# Minibinder variants against a thiamine-binding protein domain

The target is a thiamine-binding protein domain-containing protein from Thermotogota.

Target sequence: MAKITCSIKFLPLVASDTATVYALVDEAINIIKNSGLKYLVGPSETTVEGEFEEIVELIKKIGLEMQDDCERFVLQASFDMKREGVTIDEKIRNYR

Starting binder sequence: SLLQKRLIKEIYDLIDDILREIYRKYKNGEGEPDIIDFTIVITPNTDKLTEKDVEKAREQLQKYVDNAGDPDVKITAEIGLDQ

Computed backbone of the complex, before any changes:
């Protein structure tokens, strides 16, 4: 199967100080880091590269695990899919 | 509560089903999706999520599946919002 990318944004919507918000975001990013997928942490989202099924399972894992620590949050995912595949390196080559 | 955990799991399973349907259409040449976006707003308060909310999400997401052959289709689902 061709690899695709997905940009994942996790945004806590709790009334908390900035340090708590950053800690929750770091927790979500650590789930991504531990997934085994290639990733790039950006300023407002983290992009992963992998097979579609791997990425869907990762998104479900983030949503289900973060509920234990965060009462309300946005979980946003943006998939980029092409038959020939999509890679992180291709997306950023013109901006590096 | 166990009910809230089950309903939240059902929502993620629904999203999984919808994304797999879109992916299957794409793999079978039934469209040319470029970017598929969705947003989930999770509210794990045990008193807020109901079976009707899951049913509404299913109906909304099915409309987006029906449009998934469009190159610029953006899927937006907001689940579990405070009223």
């Amino acid at each position: 199967m061709a690899k695709i990318t997905c940009s994942i944004k996790f945004l806590p919507l709790v009334a908390s100080d900035t340090a708590t918000v950053y800690a929750l975001v770091d927790e979500a990013i650590n789930i991504i880091k531990n997934s085994g997928l290639k990733y790039l942490v950006g300023p407002s989202e983290t992009t992963v590269e992998g097979e579609f099924e791997e990425i869907v399972e990762l998104i479900k894992k983030i949503g289900l695990e973060m509920q234990d620590d965060c009462e309300r949050f946005v979980l946003q995912a943006s998939f980029d899919m092409k038959r020939e595949g999509v890679t992180i390196d291709e997306k950023i080559r013109n901006y590096r | 509560s166990l009910l809230q955990k089950r309903l939240i799991k059902e929502i993620y399973d629904l999203i999984d089903d919808i994304l797999r349907e879109i992916y299957r259409k794409y793999k079978n040449g039934e469209g040319e999706p470029d970017i598929i976006d969705f947003t989930i707003v999770i509210t794990p308060n045990t008193d807020k999520l109901t079976e009707k909310d899951v049913e509404k999400a299913r109906e909304q997401l099915q409309k987006y599946v029906d449009n998934a052959g469009d190159p610029d289709v953006k899927i937006t689902a907001e689940i579990g919002l405070d009223q």

Every structure here is a computational prediction, and every outcome is calculated from the modelled interface rather than measured.

## Variant 1

Does glutamate in place of Asp34, in a binder loop, raise predicted binding?

Result: It doesn't; predicted binding is flat. Both side chains only graze target Met81 and Lys82, so the same charge with a longer reach finds no new partner. The parent, meaning the best design so far, remains the starting sequence.

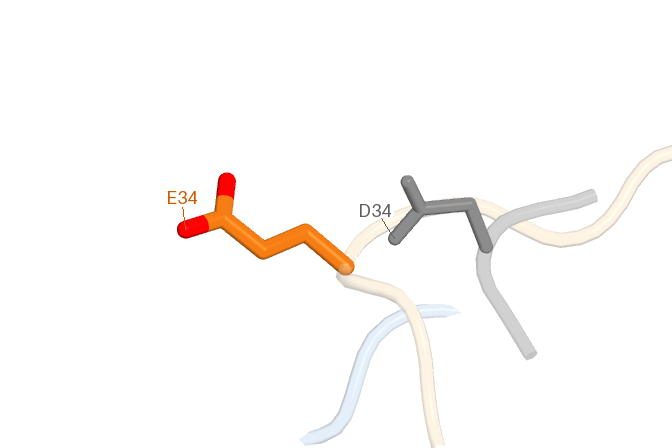
Glutamate (orange) in place of Asp34 (gray), with the old binder overlaid on the new pose and no target residue (blue in other close-ups) near enough to draw. These views use one predicted model apiece and draw its polar contacts as dashes; the text follows the consensus of the predictions, so the two can differ.

## Variant 2

Suppose we drop valine in place of Ile42, on the binder's first strand, from the panel. Would we miss a better predicted binder?

Result: No, it is predicted to bind about the same. Either branched hydrocarbon merely brushes target Phe73. Elsewhere, binder Asp82 loses its salt bridge to target Arg72 at no evident cost. The parent stays.

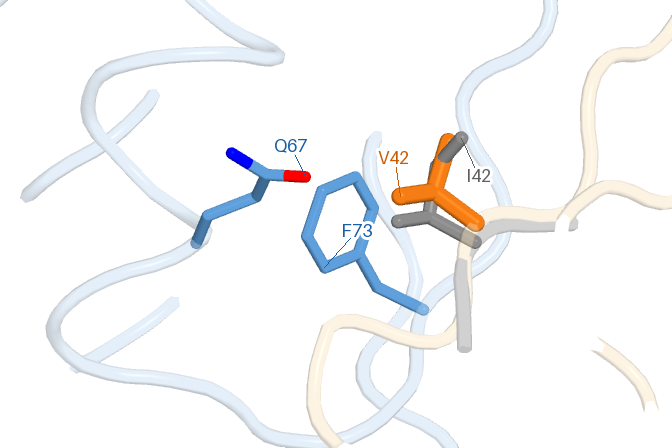
Valine in place of Ile42, with target Gln67 and Phe73.

## Variant 3

How does leucine in place of Phe38, on the same strand, stack up against the parent?

Result: Ahead of it in predicted binding. Phenylalanine rests against target Phe79, whereas leucine only skims target Ala77 and Ser78, and the salt bridge from binder Asp82 to target Arg72 disappears. These contacts don't explain the gain, though a smaller side chain may let the strand settle more comfortably. Leu38 is carried forward.

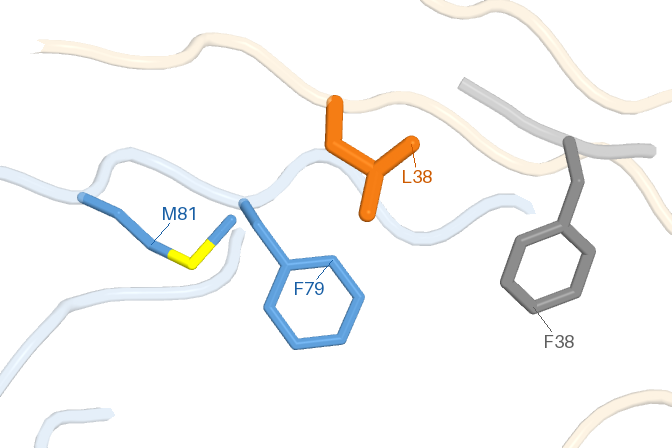
Leucine in place of Phe38, with target Phe79 and Met81 and the old binder overlaid on the new pose.

## Variant 4

What is the verdict on phenylalanine in place of Thr43, in the loop after that strand?

Result: Strongly detrimental to predicted binding. Threonine has no consistent target partner, while phenylalanine lies against target Arg72. Aromatic rings often pair well with arginine, but here the bulk may disturb how the neighbouring strand sits. The parent keeps Thr43.

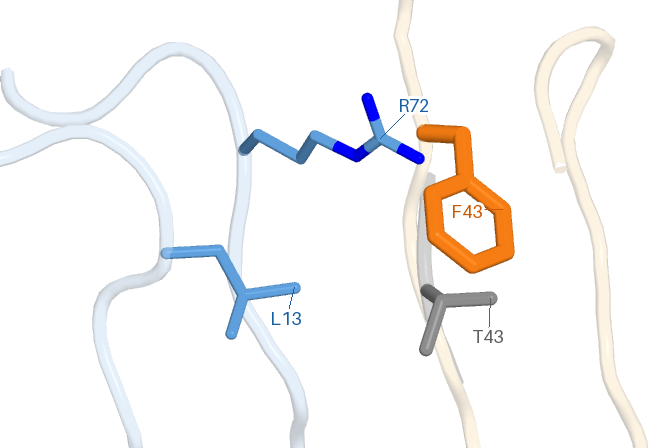
Phenylalanine in place of Thr43, with target Leu13 and Arg72 and the old binder overlaid on the new pose.

## Variant 5

Would aspartate in place of Tyr26, on the binder's first helix, together with phenylalanine in place of Ile35, on its first strand, be a step backward?

Result: Yes, predicted binding worsens sharply. In the parent, Tyr26 nestles against target Met81 and Arg83 and hydrogen-bonds with the latter, while Ile35 scarcely reaches target Asp80. The variant cannot be placed reliably on the target, so its contacts are unknown, and neither mutation can be blamed alone. Both are discarded.

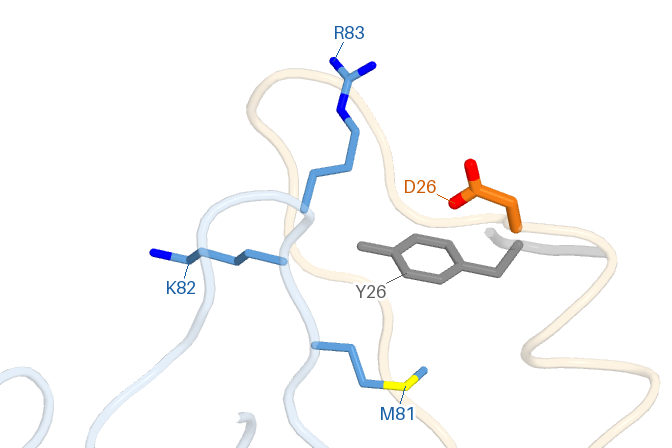
Aspartate in place of Tyr26, with target Met81, Lys82 and Arg83.

## Variant 6

Does isoleucine in place of Thr39, midway along the binder's strand, raise predicted binding?

Result: It doesn't; predicted binding falls. Threonine makes only glancing contact with target Gln76, and isoleucine presses against it. Exchanging a hydroxyl for more hydrocarbon may be a poor match for that polar amide, despite the closer contact. Thr39 stays.

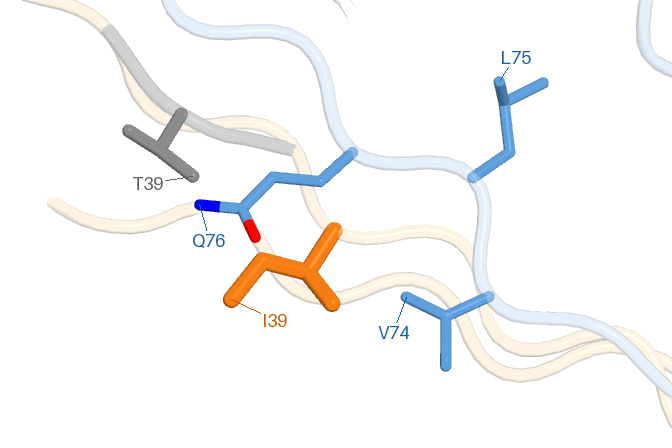
Isoleucine in place of Thr39, with target Val74, Leu75 and Gln76 and the old binder overlaid on the new pose.

## Variant 7

Consider histidine in place of Tyr26, on the binder's helix, plus tyrosine in place of Pro44, in a loop. Would dropping this pair mean missing a better predicted binder?

Result: No, drop it; predicted binding declines steeply. The parent's Tyr26 engages target Met81 and Arg83, and its Pro44 sits against target Gln67. The variant has no trustworthy bound arrangement to compare with these. A smaller ring at 26 or the loss of proline's rigidity could matter, but the pair doesn't separate them.

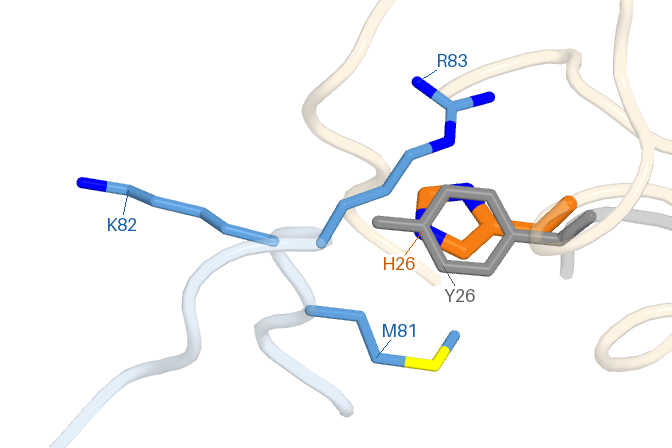
Histidine in place of Tyr26, with target Met81, Lys82 and Arg83.

## Variant 8

Where does serine in place of Ile40, on the binder's strand, stand relative to the parent?

Result: Behind it in modelled binding. Isoleucine lightly touches target Leu75, and serine forms a backbone-to-backbone hydrogen bond with that residue. Such a bond doesn't use the serine hydroxyl, and it may not repay the loss of a hydrophobic side chain that favors strand geometry. Ile40 is retained.

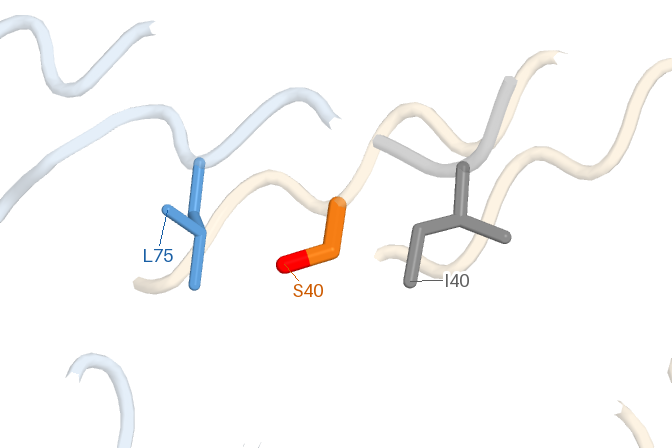
Serine in place of Ile40, with target Leu75 and the old binder overlaid on the new pose.

## Variant 9

Your verdict on glutamine in place of Ile42, at the end of the binder's strand?

Result: Beneficial for predicted binding. Where isoleucine hardly meets target Phe73, glutamine lies against it and pairs with its backbone. It also hydrogen-bonds to target Gln67 and the backbone of target Cys70, while binder Ile35 gains contact with target Asp80. A long side chain ending in an amide probably suits this polar spot in a way neither isoleucine nor valine can. Gln42 joins the parent.

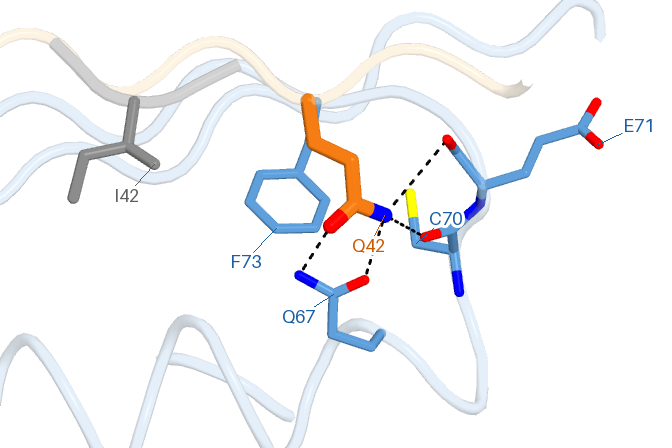
Glutamine in place of Ile42, with target Gln67, Cys70, Glu71 and Phe73 and the old binder overlaid on the new pose.

## Variant 10

Would tryptophan in place of Tyr26 be a step backward for this binder?

Result: No, the prediction is more like standing still. Both rings lie against target Met81, Lys82 and Arg83, and the binder's backbone keeps its hydrogen bond to Arg83. Tyrosine bonds to the target backbone at Lys82 and Arg83, tryptophan at Met81, in what looks like an even trade. The parent is unchanged.

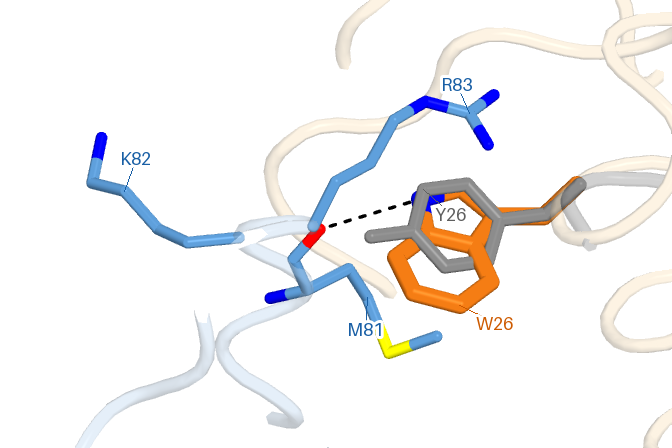
Tryptophan in place of Tyr26, with target Met81, Lys82 and Arg83.

## Variant 11

Does alanine in place of Asp16, on the binder's first helix, strengthen computed binding?

Result: It doesn't; computed binding holds steady. Aspartate contacts target Val56 and forms a salt bridge with target Lys60, but sits near the like charge of target Glu57. Alanine keeps only a contact with Lys60. Binder Arg20 meanwhile exchanges packing for a salt bridge with target Glu53 and approaches the positive Lys60. Attractions and repulsions plausibly cancel, and Asp16 stays.

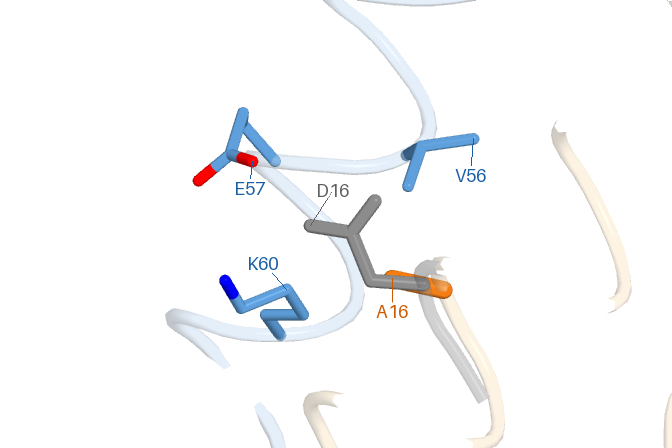
Alanine in place of Asp16, with target Val56, Glu57 and Lys60.

## Variant 12

Take leucine in place of Ile8, on the binder's helix, with phenylalanine in place of Leu38, on its strand. Would leaving this variant out cost us a better predicted binder?

Result: No, leave it out; predicted binding is far weaker. Leu8 keeps isoleucine's contact with target Gln67 and adds target Leu64, while either residue at 38 pairs with the backbone of target Ala77. Nothing in these contacts explains the loss. Variant 3 casts suspicion on phenylalanine, but Leu8 may also contribute.

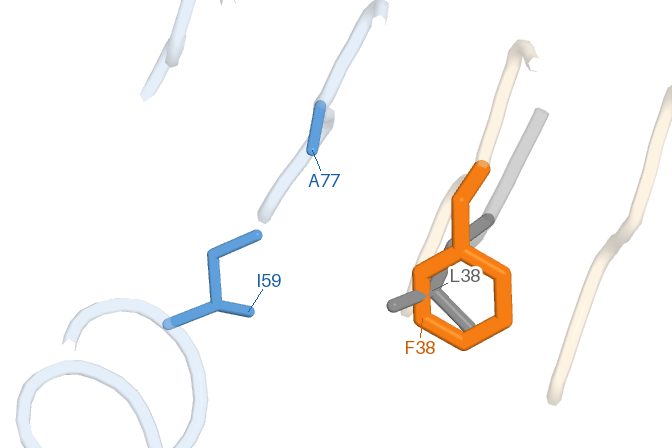
Phenylalanine in place of Leu38, with target Ile59 and Ala77.

## Variant 13

How does a binder with glutamate in place of Tyr26 compare with the parent?

Result: Roughly level in predicted binding. Tyrosine's packing and hydrogen bonds along target Met81, Lys82 and Arg83 give way to a faint touch on Met81, and binder Ile35 loses its packing against target Asp80. The tyrosine therefore seems less important than its contacts suggest, and its removal alone is unlikely to explain variants 5 and 7. The parent stands.

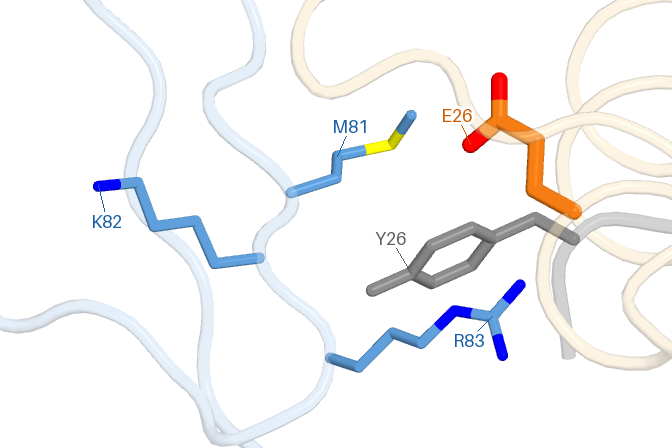
Glutamate in place of Tyr26, with target Met81, Lys82 and Arg83.

## Variant 14

What verdict would you give glycine in place of Thr43, in the binder's loop?

Result: Beneficial, by prediction. Both residues only skirt target Glu71 and Arg72, and the new contacts arise elsewhere: binder Val41 meets target Val74, and binder Glu32 settles against target Arg83 in a salt bridge. Glycine's small size and flexible backbone may let the strand seat better, which would also fit phenylalanine's poor showing here. Gly43 is carried forward.

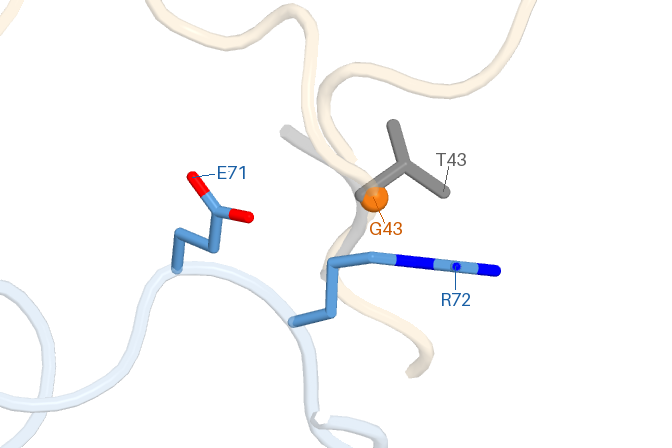
Glycine in place of Thr43, with target Glu71 and Arg72.

## Variant 15

Would leucine in place of Tyr26, on the helix, plus isoleucine in place of Thr46, in a loop, set the binder back?

Result: No, predicted binding stays about where it is. In this parent, Tyr26 hydrogen-bonds through its backbone to target Arg83, and Thr46 grazes target Gln67. Neither replacement holds a consistent target contact, and binder Gln42 loses its hydrogen bond to Gln67. The contacts don't reveal why these losses are tolerated. Neither mutation is kept.

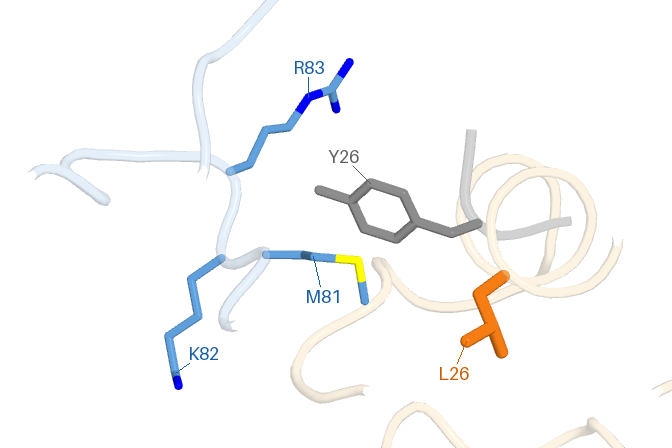
Leucine in place of Tyr26, with target Met81, Lys82 and Arg83.

## Variant 16

Does tryptophan in place of Tyr26, combined with valine in place of Gly31 in the following binder loop, raise predicted binding?

Result: It does; predicted binding improves. Tryptophan preserves the backbone hydrogen bond to target Arg83, lies against target Met81 and Arg83, and hydrogen-bonds to the Met81 backbone. Valine, like glycine, only brushes Arg83. Binder Glu32 and Pro33 lose their packing against Arg83 and Met81, respectively.

The broad indole ring may suit those long target side chains. Yet tryptophan alone is neutral on an earlier parent and valine is never tested alone, so the credit belongs to the pair. Both enter the parent.

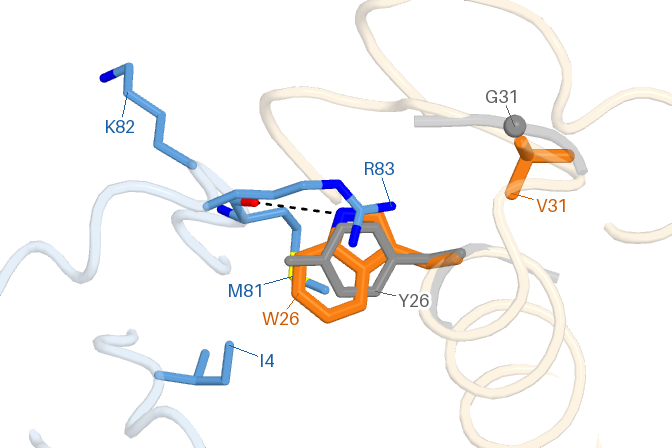
Tryptophan in place of Tyr26 and valine in place of Gly31, with target Ile4, Met81, Lys82 and Arg83.

## Variant 17

What is the verdict on leucine in place of Ile36, on the binder's strand?

Result: Neutral for predicted binding. Both isomers pair with the backbone of target Phe79 and fit against target Phe79 and Met81. Leucine also reaches target Phe52, but this hydrophobic patch seems equally well served by either shape. Ile36 stays.

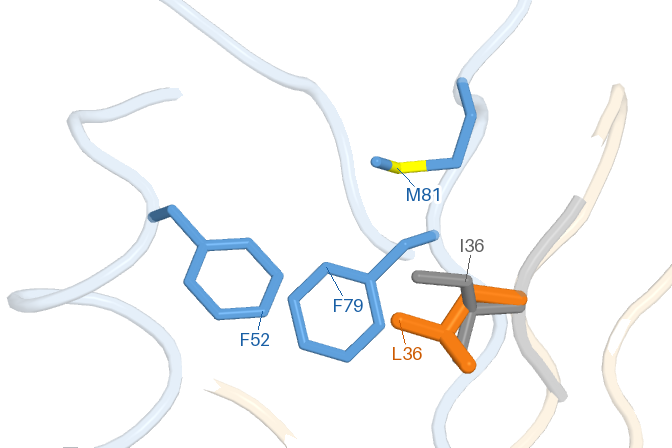
Leucine in place of Ile36, with target Phe52, Phe79 and Met81.

## What does this target want from a binder?

The best design is variant 16, predicted to bind far better than the start. It carries Trp26, Val31, Leu38, Gln42 and Gly43.

Final binder sequence: SLLQKRLIKEIYDLIDDILREIYRKWKNGEVEPDIIDLTIVQGPNTDKLTEKDVEKAREQLQKYVDNAGDPDVKITAEIGLDQ

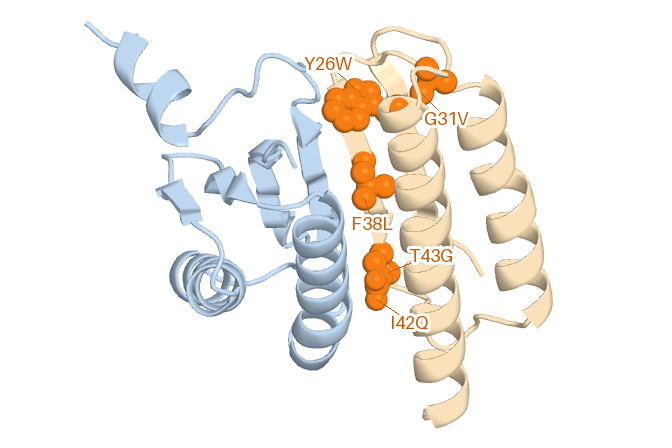
The final complex, with the target pale blue, the binder pale orange and side chains that differ from the start as orange spheres.

The predictions favor a binder strand whose backbone pairs with the target's: binder Ile36, Leu38, Ile40 and Gln42 meet target Phe79, Ala77, Leu75 and Phe73, respectively. Along it, they favor isoleucine or leucine at 36, leucine at 38, threonine at 39, a hydrophobic isoleucine at 40 and a hydrogen-bonding glutamine at 42, followed by glycine at 43.

On the modelled helix, binder Leu19 and Tyr23 cover target Phe52, binder Tyr12 lies against target Leu64, and binder Asp13 and Arg20 complement the charges of target Lys60 and Glu57, although no variant tests these binder residues. The charge at binder position 16 appears dispensable. Position 26 tolerates several chemistries, with tryptophan favored in the company of Val31.

The predictions argue against bulky phenylalanine at binder positions 38 and 43, isoleucine at 39 and serine at 40. They also disfavor Asp26 paired with Phe35, and His26 paired with Tyr44.